# Fitting a minibinder to a DinB-like protein

A tryptophan, with its broad indole ring, sits among leucines and charged side chains on one helix of the target, a bacterial DinB-like domain-containing protein. A 90-residue minibinder was modeled against this surface.

Target sequence: MVSEEQEFLLKALREAGDQLLEGLAELGEPDLRRRPCPDEWSLKEVIGHLRDAQALALEQVLAILDGRPLPHRDLDPLPEERAYREQDSGALLAEMARQRRRLMHLLWSLTDDEWRQAGRHPVRGEVSVVQLVRELAQHDLEHLWQVRRIKSSASEPQDGIV

Starting binder: MSFIDELSEEFKELIEKISKGDYEAFFSKEAISILAEYVKDLDEEDYEFLSSLAEDPEKLEELKEENKDSLQEKLYDIYTRILLHIFMRR

The predicted pose of the binder on its target:
């Protein structure tokens, strides 16, 4: 049996994930590839980042459950280093959606004790499953706002956009 | 409609600044008052904390000077919880 907070977080992640997928899946390649500014990610790069963040979060939750230290990686350079903008949009979206489903499936199966379980993060010290999930929900909201902002800017010409 | 469209114009301005990484925006009487108003029904302890800071600018500056990173983390946590609950009310 899960607490009211845990149930709330699960619903928030599901809703945010659905809105991210819906908002991104309706766009074509030109809109997904466009960078709003030269130093800002395109939506295709955001998709790849969301996939990576969800995959890392799943690894971190599994590490806590297994009593292992949490993996830690810097995800921010990856969209440029791995050229997500040049990859297939449909494959990126499918991978993002798959990682979300895997994460939600795991989280939905957890007991109250497992939600409160904690492990060692190399930078942050002790981190619990519930803390990770709160952070995931926050991360989703930040990218929902980013997606909406980038979509709304598509109607305005901008210098330096290629 | 977006859940953001249902928020006060003042809160929308705060969201815009925070989304761009301007976390200094948390440290005004206006921002603290906004967070207090929205957290009031979510968490009495957070409401009392924020209300005391909104009514005492010297205390806010003192905490900021002593523990800016810790204060910012707390304000960001409250901010995120408010937004998640509003997001889920649709």
């Amino acid at each position: 049996m899960v607490s009211e907070e845990q149930e709330f977080l699960l619903k928030a992640l599901r809703e945010a994930g659905d809105q991210l997928l819906e908002g991104l899946a309706e766009l074509g390649e030109p809109d997904l590839r466009r960078r709003p500014c030269p130093d800002e990610w395109s939506l295709k790069e955001v998709i790849g980042h969301l996939r990576d963040a969800q995959a890392l979060a799943l690894e971190q939750v599994l590490a806590i459950l297994d009593g292992r230290p949490l993996p830690h990686r810097d995800l921010d350079p990856l969209p440029e280093e791995r050229a997500y903008r040049e990859q297939d949009s449909g494959a990126l979206l499918a991978e993002m959606a798959r990682q979300r489903r895997r994460l939600m499936h795991l989280l939905w199966s957890l007991t109250d004790d497992e939600w409160r379980q904690a492990g060692r993060h190399p930078v942050r010290g002790e981190v619990s499953v519930v803390q990770l999930v709160r952070e995931l929900a926050q991360h989703d909201l930040e990218h929902l706002w980013q997606v909406r902002r980038i979509k709304s800017s598509a109607s305005e010409p901008q210098d330096g956009i290629v | 409609m977006s859940f953001i469209d249902e928020l006060s114009e003042e809160f929308k301005e705060l969201i815009e600044k925070i989304s761009k990484g301007d976390y200094e925006a948390f440290f005004s009487k206006e921002a603290i008052s906004i967070l207090a108003e929205y957290v009031k029904d979510l968490d009495e302890e957070d409401y009392e904390f924020l209300s005391s800071l909104a009514e005492d600018p010297e205390k806010l500056e003192e905490l900021k000077e002593e523990n800016k990173d810790s204060l910012q983390e707390k304000l960001y946590d409250i901010y995120t919880r408010i937004l998640l609950h509003i997001f889920m009310r649709r």

Every structure and binding effect described here was computed, not measured.

At the start, binder Phe3, Ile4, Ile15 and Leu83 gathered around target Trp145, while Leu84, Phe87 and Met88, on the binder's last helix, reached toward the target's first.

## Glu73 to Gln, Thr80 to Ser, Leu83 to Ala, Arg90 to His

Binder Thr80 hydrogen-bonded to target Gln138, Leu83 rested on target Trp145, and Arg90 formed a salt bridge with target Glu15; Glu73 had no steady partner. The four swaps together appeared to raise predicted affinity and were kept. Ser80 still met Gln138, Ala83 only grazed the target, and Gln73 and His90 made no lasting contact. These sparser contacts did not explain the gain.

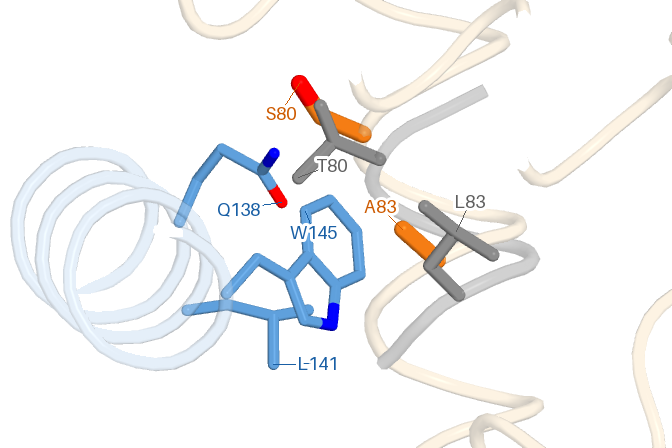
Leu83 to Ala and Thr80 to Ser, with old side chains gray, new ones orange, and target Gln138, Leu141 and Trp145 blue. Each close-up shows one of several predicted models, with close polar atoms joined by dashes; the description keeps to bonds found in a majority of the models.

## Ser2 to Ala, Leu84 to Ala

Binder Ser2 now lacked a steady partner, while Leu84 lay against target Phe8 and Ala137. With alanine at both, binding was expected to weaken sharply. The binder could not be placed reliably, perhaps because Ala84 left a hydrophobic gap.

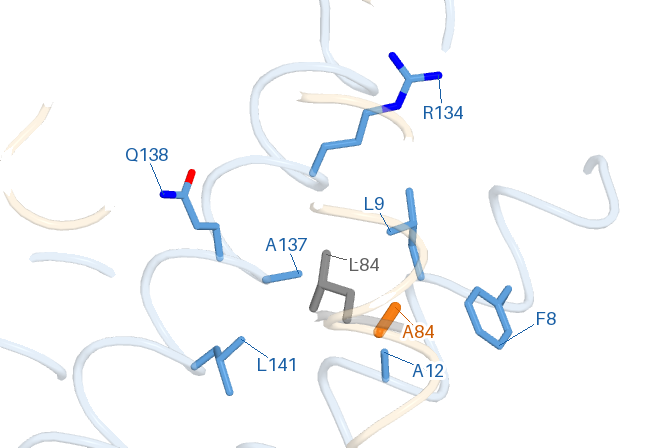
Leu84 to Ala beside target Phe8, Ala137 and Leu141.

## Glu16 to Leu

Binder Glu16 only brushed target Arg149. When leucine was modeled, the complex was destabilized. Leu16 found no steady partner, so the swap may have exposed a hydrophobic side chain for no return.

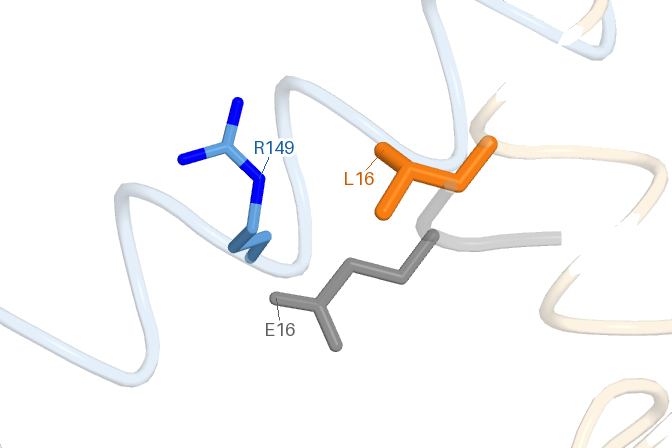
Glu16 to Leu beside target Arg149.

## Ser80 to Gly, Ala83 to Leu

Binder Ser80 rested on target Gln138, and Ala83 grazed target Gln138 and Leu141. The pair seemed to leave predicted affinity higher and was carried forward. Both new residues touched only lightly, but binder Gln73 gained a hydrogen bond to target Glu135, Tyr76 a backbone hydrogen bond with target Gln138, and Ile4 contact with target Arg148. Glycine, lacking a side chain, may have let the helix settle closer.

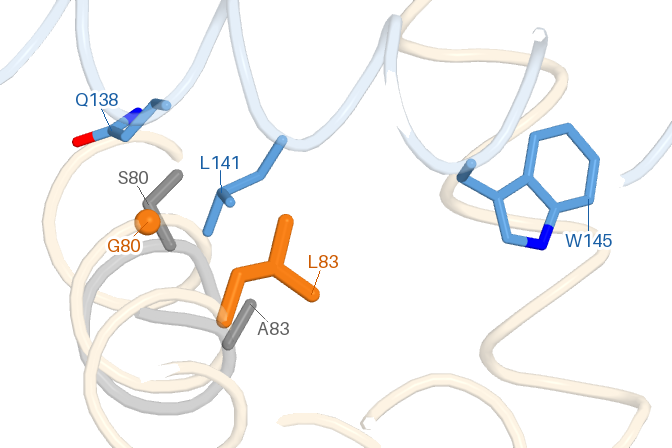
Ala83 to Leu and Ser80 to Gly beside target Gln138, Leu141 and Trp145.

## Asp5 to Gln, Gln73 to Met, Leu84 to Tyr, His85 to Gly

Binder Asp5 had no steady partner, Gln73 bonded to target Glu135, and Leu84 and His85 shared target Phe8. With these swaps, binding was predicted to weaken. The binder shifted, bringing Met73 to target Phe8 and Tyr84 to target Trp145 and Arg149. Tyrosine possibly fitted leucine's site poorly.

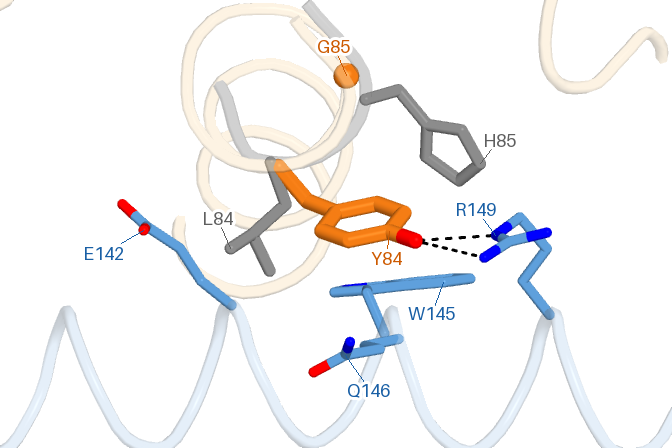
Leu84 to Tyr and His85 to Gly, with the earlier binder superimposed, beside target Trp145 and Arg149.

## Phe87 to His

Binder Phe87 spanned two target helices, touching Glu15, Ala16, Gln19, Leu141 and Leu144. Histidine greatly destabilized the modeled complex. It retained only Leu141, suggesting that a smaller, more polar ring could not fill this site.

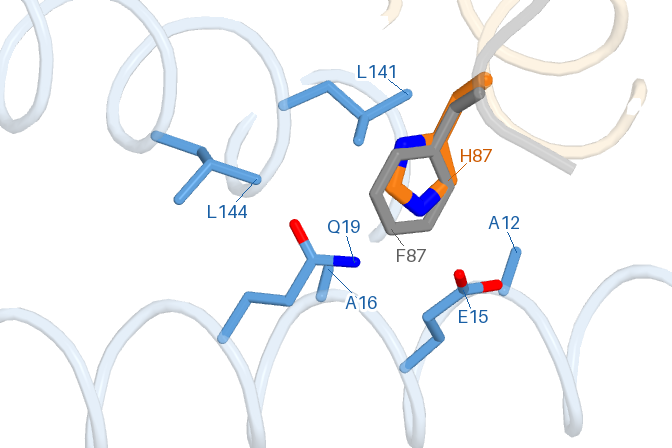
Phe87 to His beside target Ala16, Gln19 and Leu141.

## Phe87 to Arg

Arginine next replaced the same bridging ring. This appeared to leave predicted affinity lower. The binder adopted another pose, with Arg87 salt-bridged to target Glu142, probably because a charge was ill suited to the ring's largely nonpolar seat.

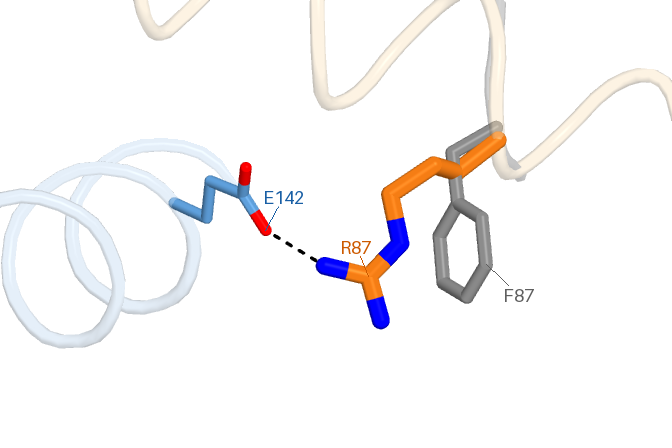
Phe87 to Arg, with the earlier binder superimposed, beside target Glu142.

## Phe3 to Tyr, Tyr76 to Phe, Leu83 to Glu, Phe87 to Tyr

Binder Phe3 and Leu83 skimmed target Leu141, Tyr76 met target Gln138, and Phe87 bridged the helices. After these swaps, the interaction was expected to weaken. Tyr87 kept the ring's contacts and added hydrogen bonds, but Glu83 approached target Glu142, and binder Gln73 lost its bond. Repulsion between the two acids may have outweighed the gains.

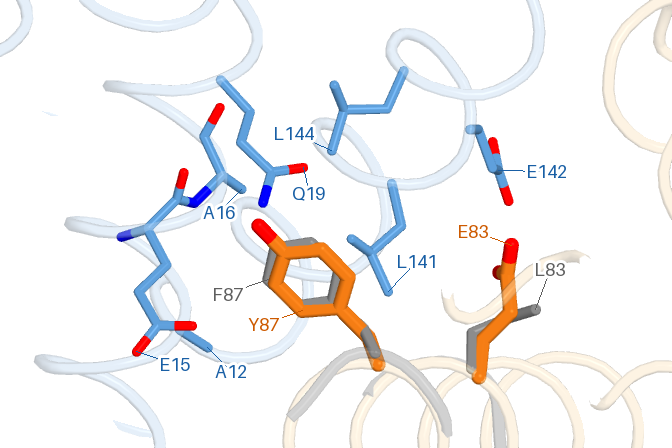
Phe87 to Tyr and Leu83 to Glu beside target Gln19, Leu141 and Glu142.

## Gly80 to Leu, Phe87 to Asp

Binder Gly80 scarcely met target Gln138, while Phe87 filled its site beside target Leu141. When both swaps were modeled, the complex was severely destabilized. No dependable pose emerged; crowding at 80 or burial of charge at 87 could have been responsible.

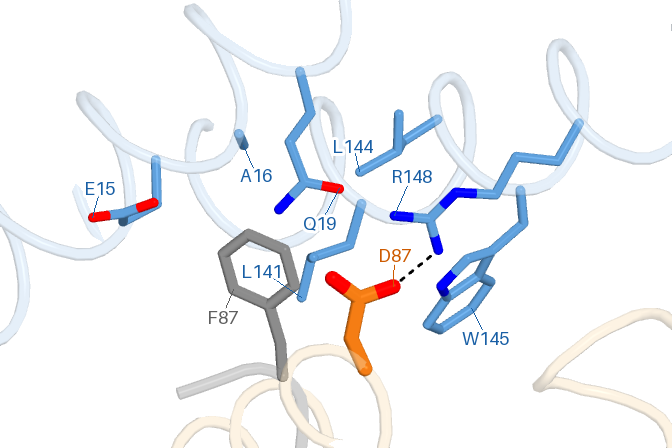
Phe87 to Asp beside target Glu15, Leu141 and Leu144.

## Glu16 to Leu, with Gly80 and Leu83 in place

In the best design so far, Glu16 lay on target Trp145, near the like charge of target Glu40. Leucine here seemed to leave predicted affinity much higher and was kept. Leu16 settled against target Arg149, binder Lys12 gained a backbone hydrogen bond with Trp145, and binder Phe3 and Ile15 engaged target Leu141 and Glu142, respectively, although Phe87 lost target Leu144.

The same swap had earlier been unfavorable. The intervening changes had probably reseated the binder, so that leucine now both relieved repulsion and found a surface to cover.

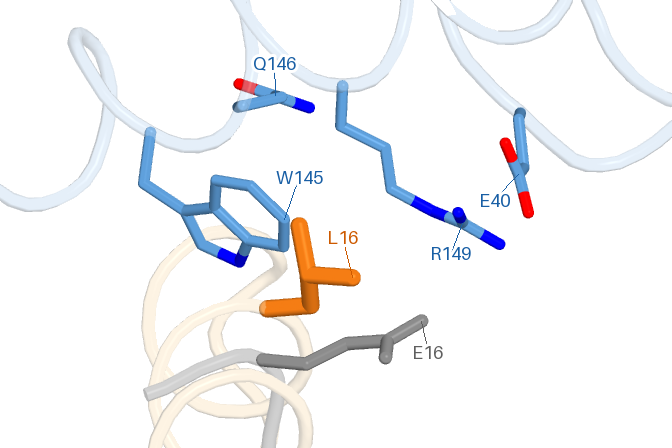
Glu16 to Leu beside target Glu40, Trp145 and Arg149.

## Leu84 to Phe

Binder Leu84 nestled among target Phe8, Ala137, Gln138 and Leu141. With phenylalanine, binding was predicted to weaken greatly. The ring also reached target Leu9 and Ala12, but binder Lys20 lost its salt bridge to target Glu40. The added bulk may have tilted the binder, trading distant contacts for local ones.

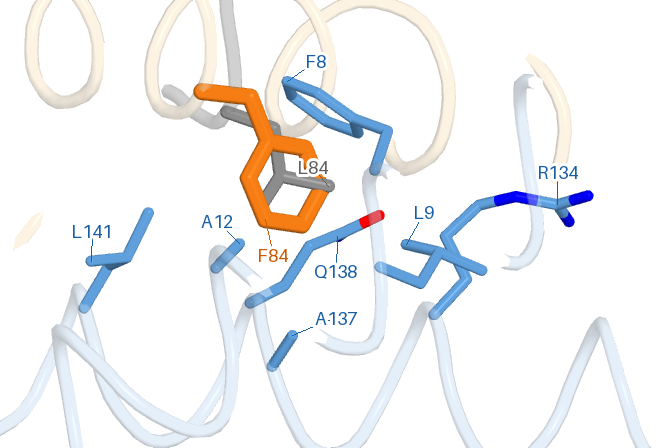
Leu84 to Phe beside target Phe8, Leu9 and Ala12.

## Gly80 to Gln

Binder Gly80 lay just within reach of target Gln138. Modeling glutamine there strongly destabilized the complex. The pose became uncertain, and this lone swap suggested little room for a long side chain.

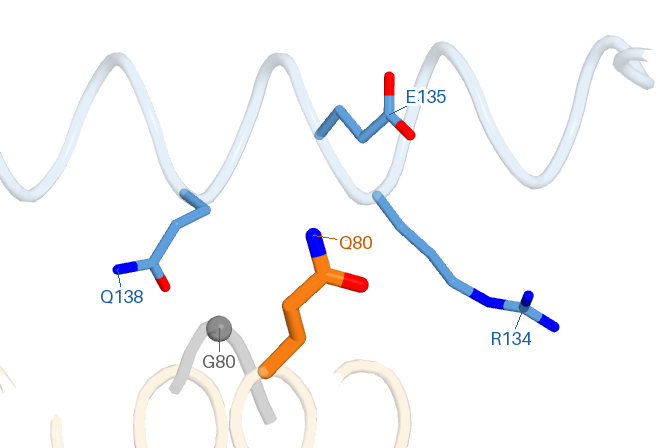
Gly80 to Gln beside target Arg134, Glu135 and Gln138.

## Ile4 to Tyr, Lys12 to Val, Gln73 to Asn, Tyr76 to His

Binder Ile4 and Lys12 touched target Trp145, while Gln73 and Tyr76 bonded to target Glu135 and Glu142. These swaps appeared to leave predicted affinity far lower. His76 kept its bond, but Val12 and Asn73 lost theirs, asparagine perhaps being too short. Binder Ser2 and Phe3 also lost contacts.

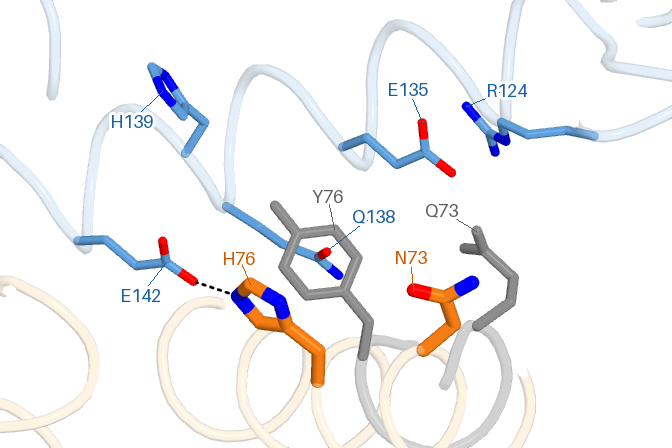
Tyr76 to His and Gln73 to Asn beside target Glu135 and Glu142.

## Phe3 to Leu, Ile4 to Val, Asp69 to Pro, Asp77 to Leu

Binder Phe3 covered target Leu141 and Leu144, and Ile4 target Trp145 and Arg148. Binder Asp69 had no steady partner, and Asp77 sat near target Glu135. With all four swapped, binding was expected to weaken markedly. Leu77 removed a like-charge pairing and Leu3 still met Leu141, but binder Ser2, Val4 and Lys12 lost their hold, which plausibly cost more.

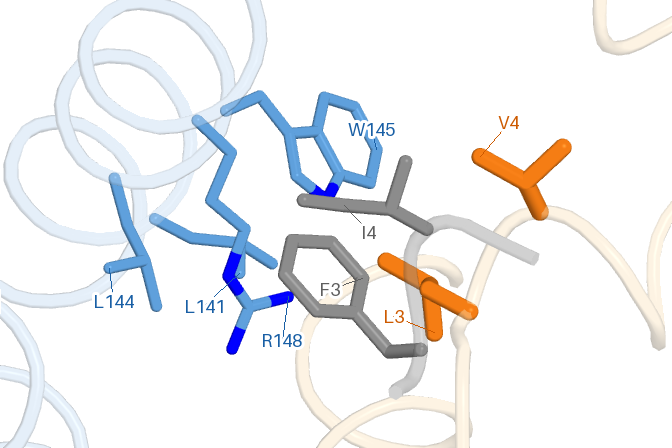
Ile4 to Val and Phe3 to Leu beside target Leu141, Trp145 and Arg148.

## Ile18 to Glu

Binder Ile18 made only glancing contact with target Glu142. When glutamate was modeled, the complex was greatly destabilized. The two acids lay close, and binder Lys12, Leu16 and Tyr76 each lost an interaction, consistent with repulsion disturbing the neighborhood.

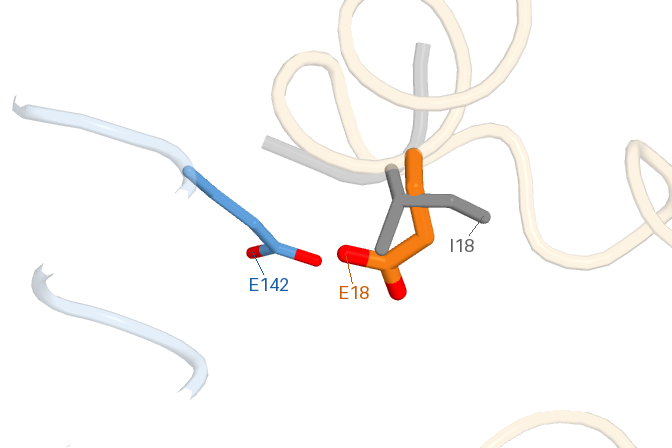
Ile18 to Glu beside target Glu142.

## Tyr79 to His, Leu83 to Ala, Leu84 to Ala, Met88 to Asp

Binder Tyr79 bonded to target Glu142, both leucines touched target Leu141, and Met88 covered target Phe8, Lys11 and Ala12. The swaps seemed to leave computed affinity much lower. No trustworthy pose remained, probably because so much hydrophobic surface was gone.

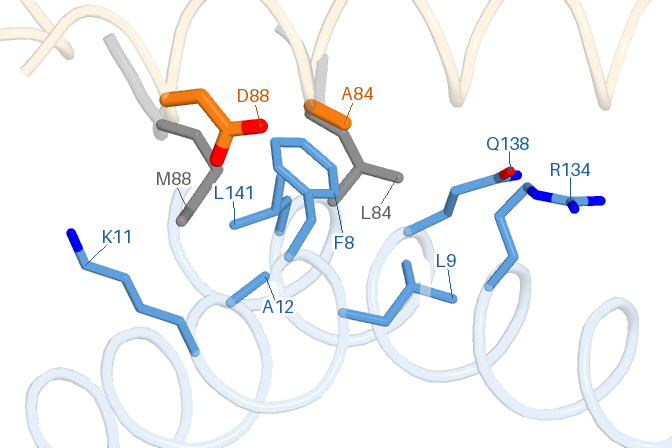
Leu84 to Ala and Met88 to Asp, overlaid on the earlier pose, beside target Phe8, Lys11 and Leu141.

## Leu84 to Trp, Phe87 to Ile

Binder Leu84 and Phe87 both leaned on target Leu141. With both replaced, binding was predicted to weaken sharply. The binder's placement was unresolved although both residues stayed hydrophobic, suggesting that shape also mattered.

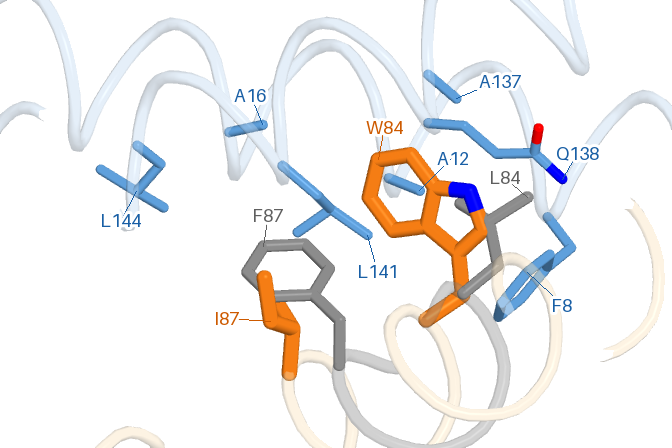
Leu84 to Trp and Phe87 to Ile beside target Phe8, Ala16 and Leu141.

## Gly80 to Phe, Leu84 to Phe

Binder Gly80 grazed target Gln138, which also lined the site of Leu84. Two modeled phenylalanines heavily destabilized the complex. No reliable pose was found, in keeping with the crowding inferred at each position.

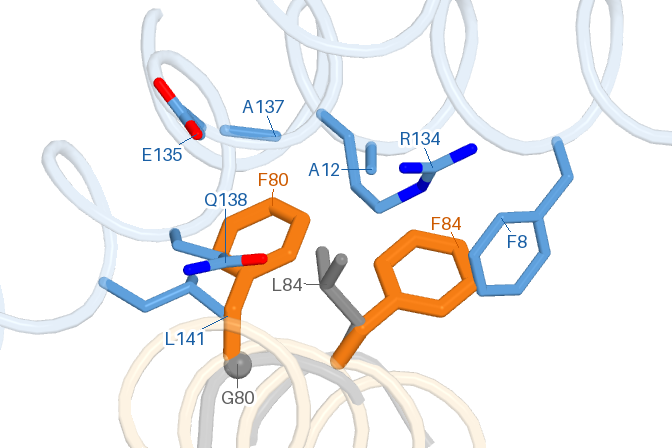
Leu84 to Phe and Gly80 to Phe, overlaid on the earlier pose, beside target Phe8 and Gln138.

## What the target wants from a binder

The best design overall arose from the second Glu16 to Leu swap. It also carried Glu73 to Gln, Thr80 to Gly and Arg90 to His, and was predicted to bind far better than the start, through a confidently modeled interface.

Final binder: MSFIDELSEEFKELILKISKGDYEAFFSKEAISILAEYVKDLDEEDYEFLSSLAEDPEKLEELKEENKDSLQQKLYDIYGRILLHIFMRH

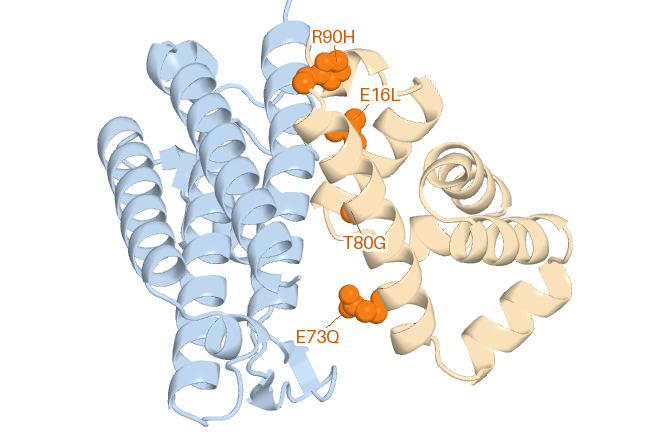
The final complex, with the target pale blue, the binder pale orange and side chains that differ from the start as orange spheres.

The predictions favor a closely fitted hydrophobic core: binder Leu84 against target Phe8 and Ala137, and Phe87 between target Ala16 and Leu141, flanked by binder Leu83 and Met88. A second patch, binder Phe3, Ile4, Lys12, Ile15 and Leu16, covers target Trp145 and its neighbors. The target's acids are best met by hydrogen-bond donors or positive charge, supplied here by Gln73, Tyr76, Tyr79 and Lys20.

The predictions also favor keeping binder position 80 very small. They argue against aromatic rings at 84, polar or charged replacements at 87, and acidic side chains near target Glu40 or Glu142.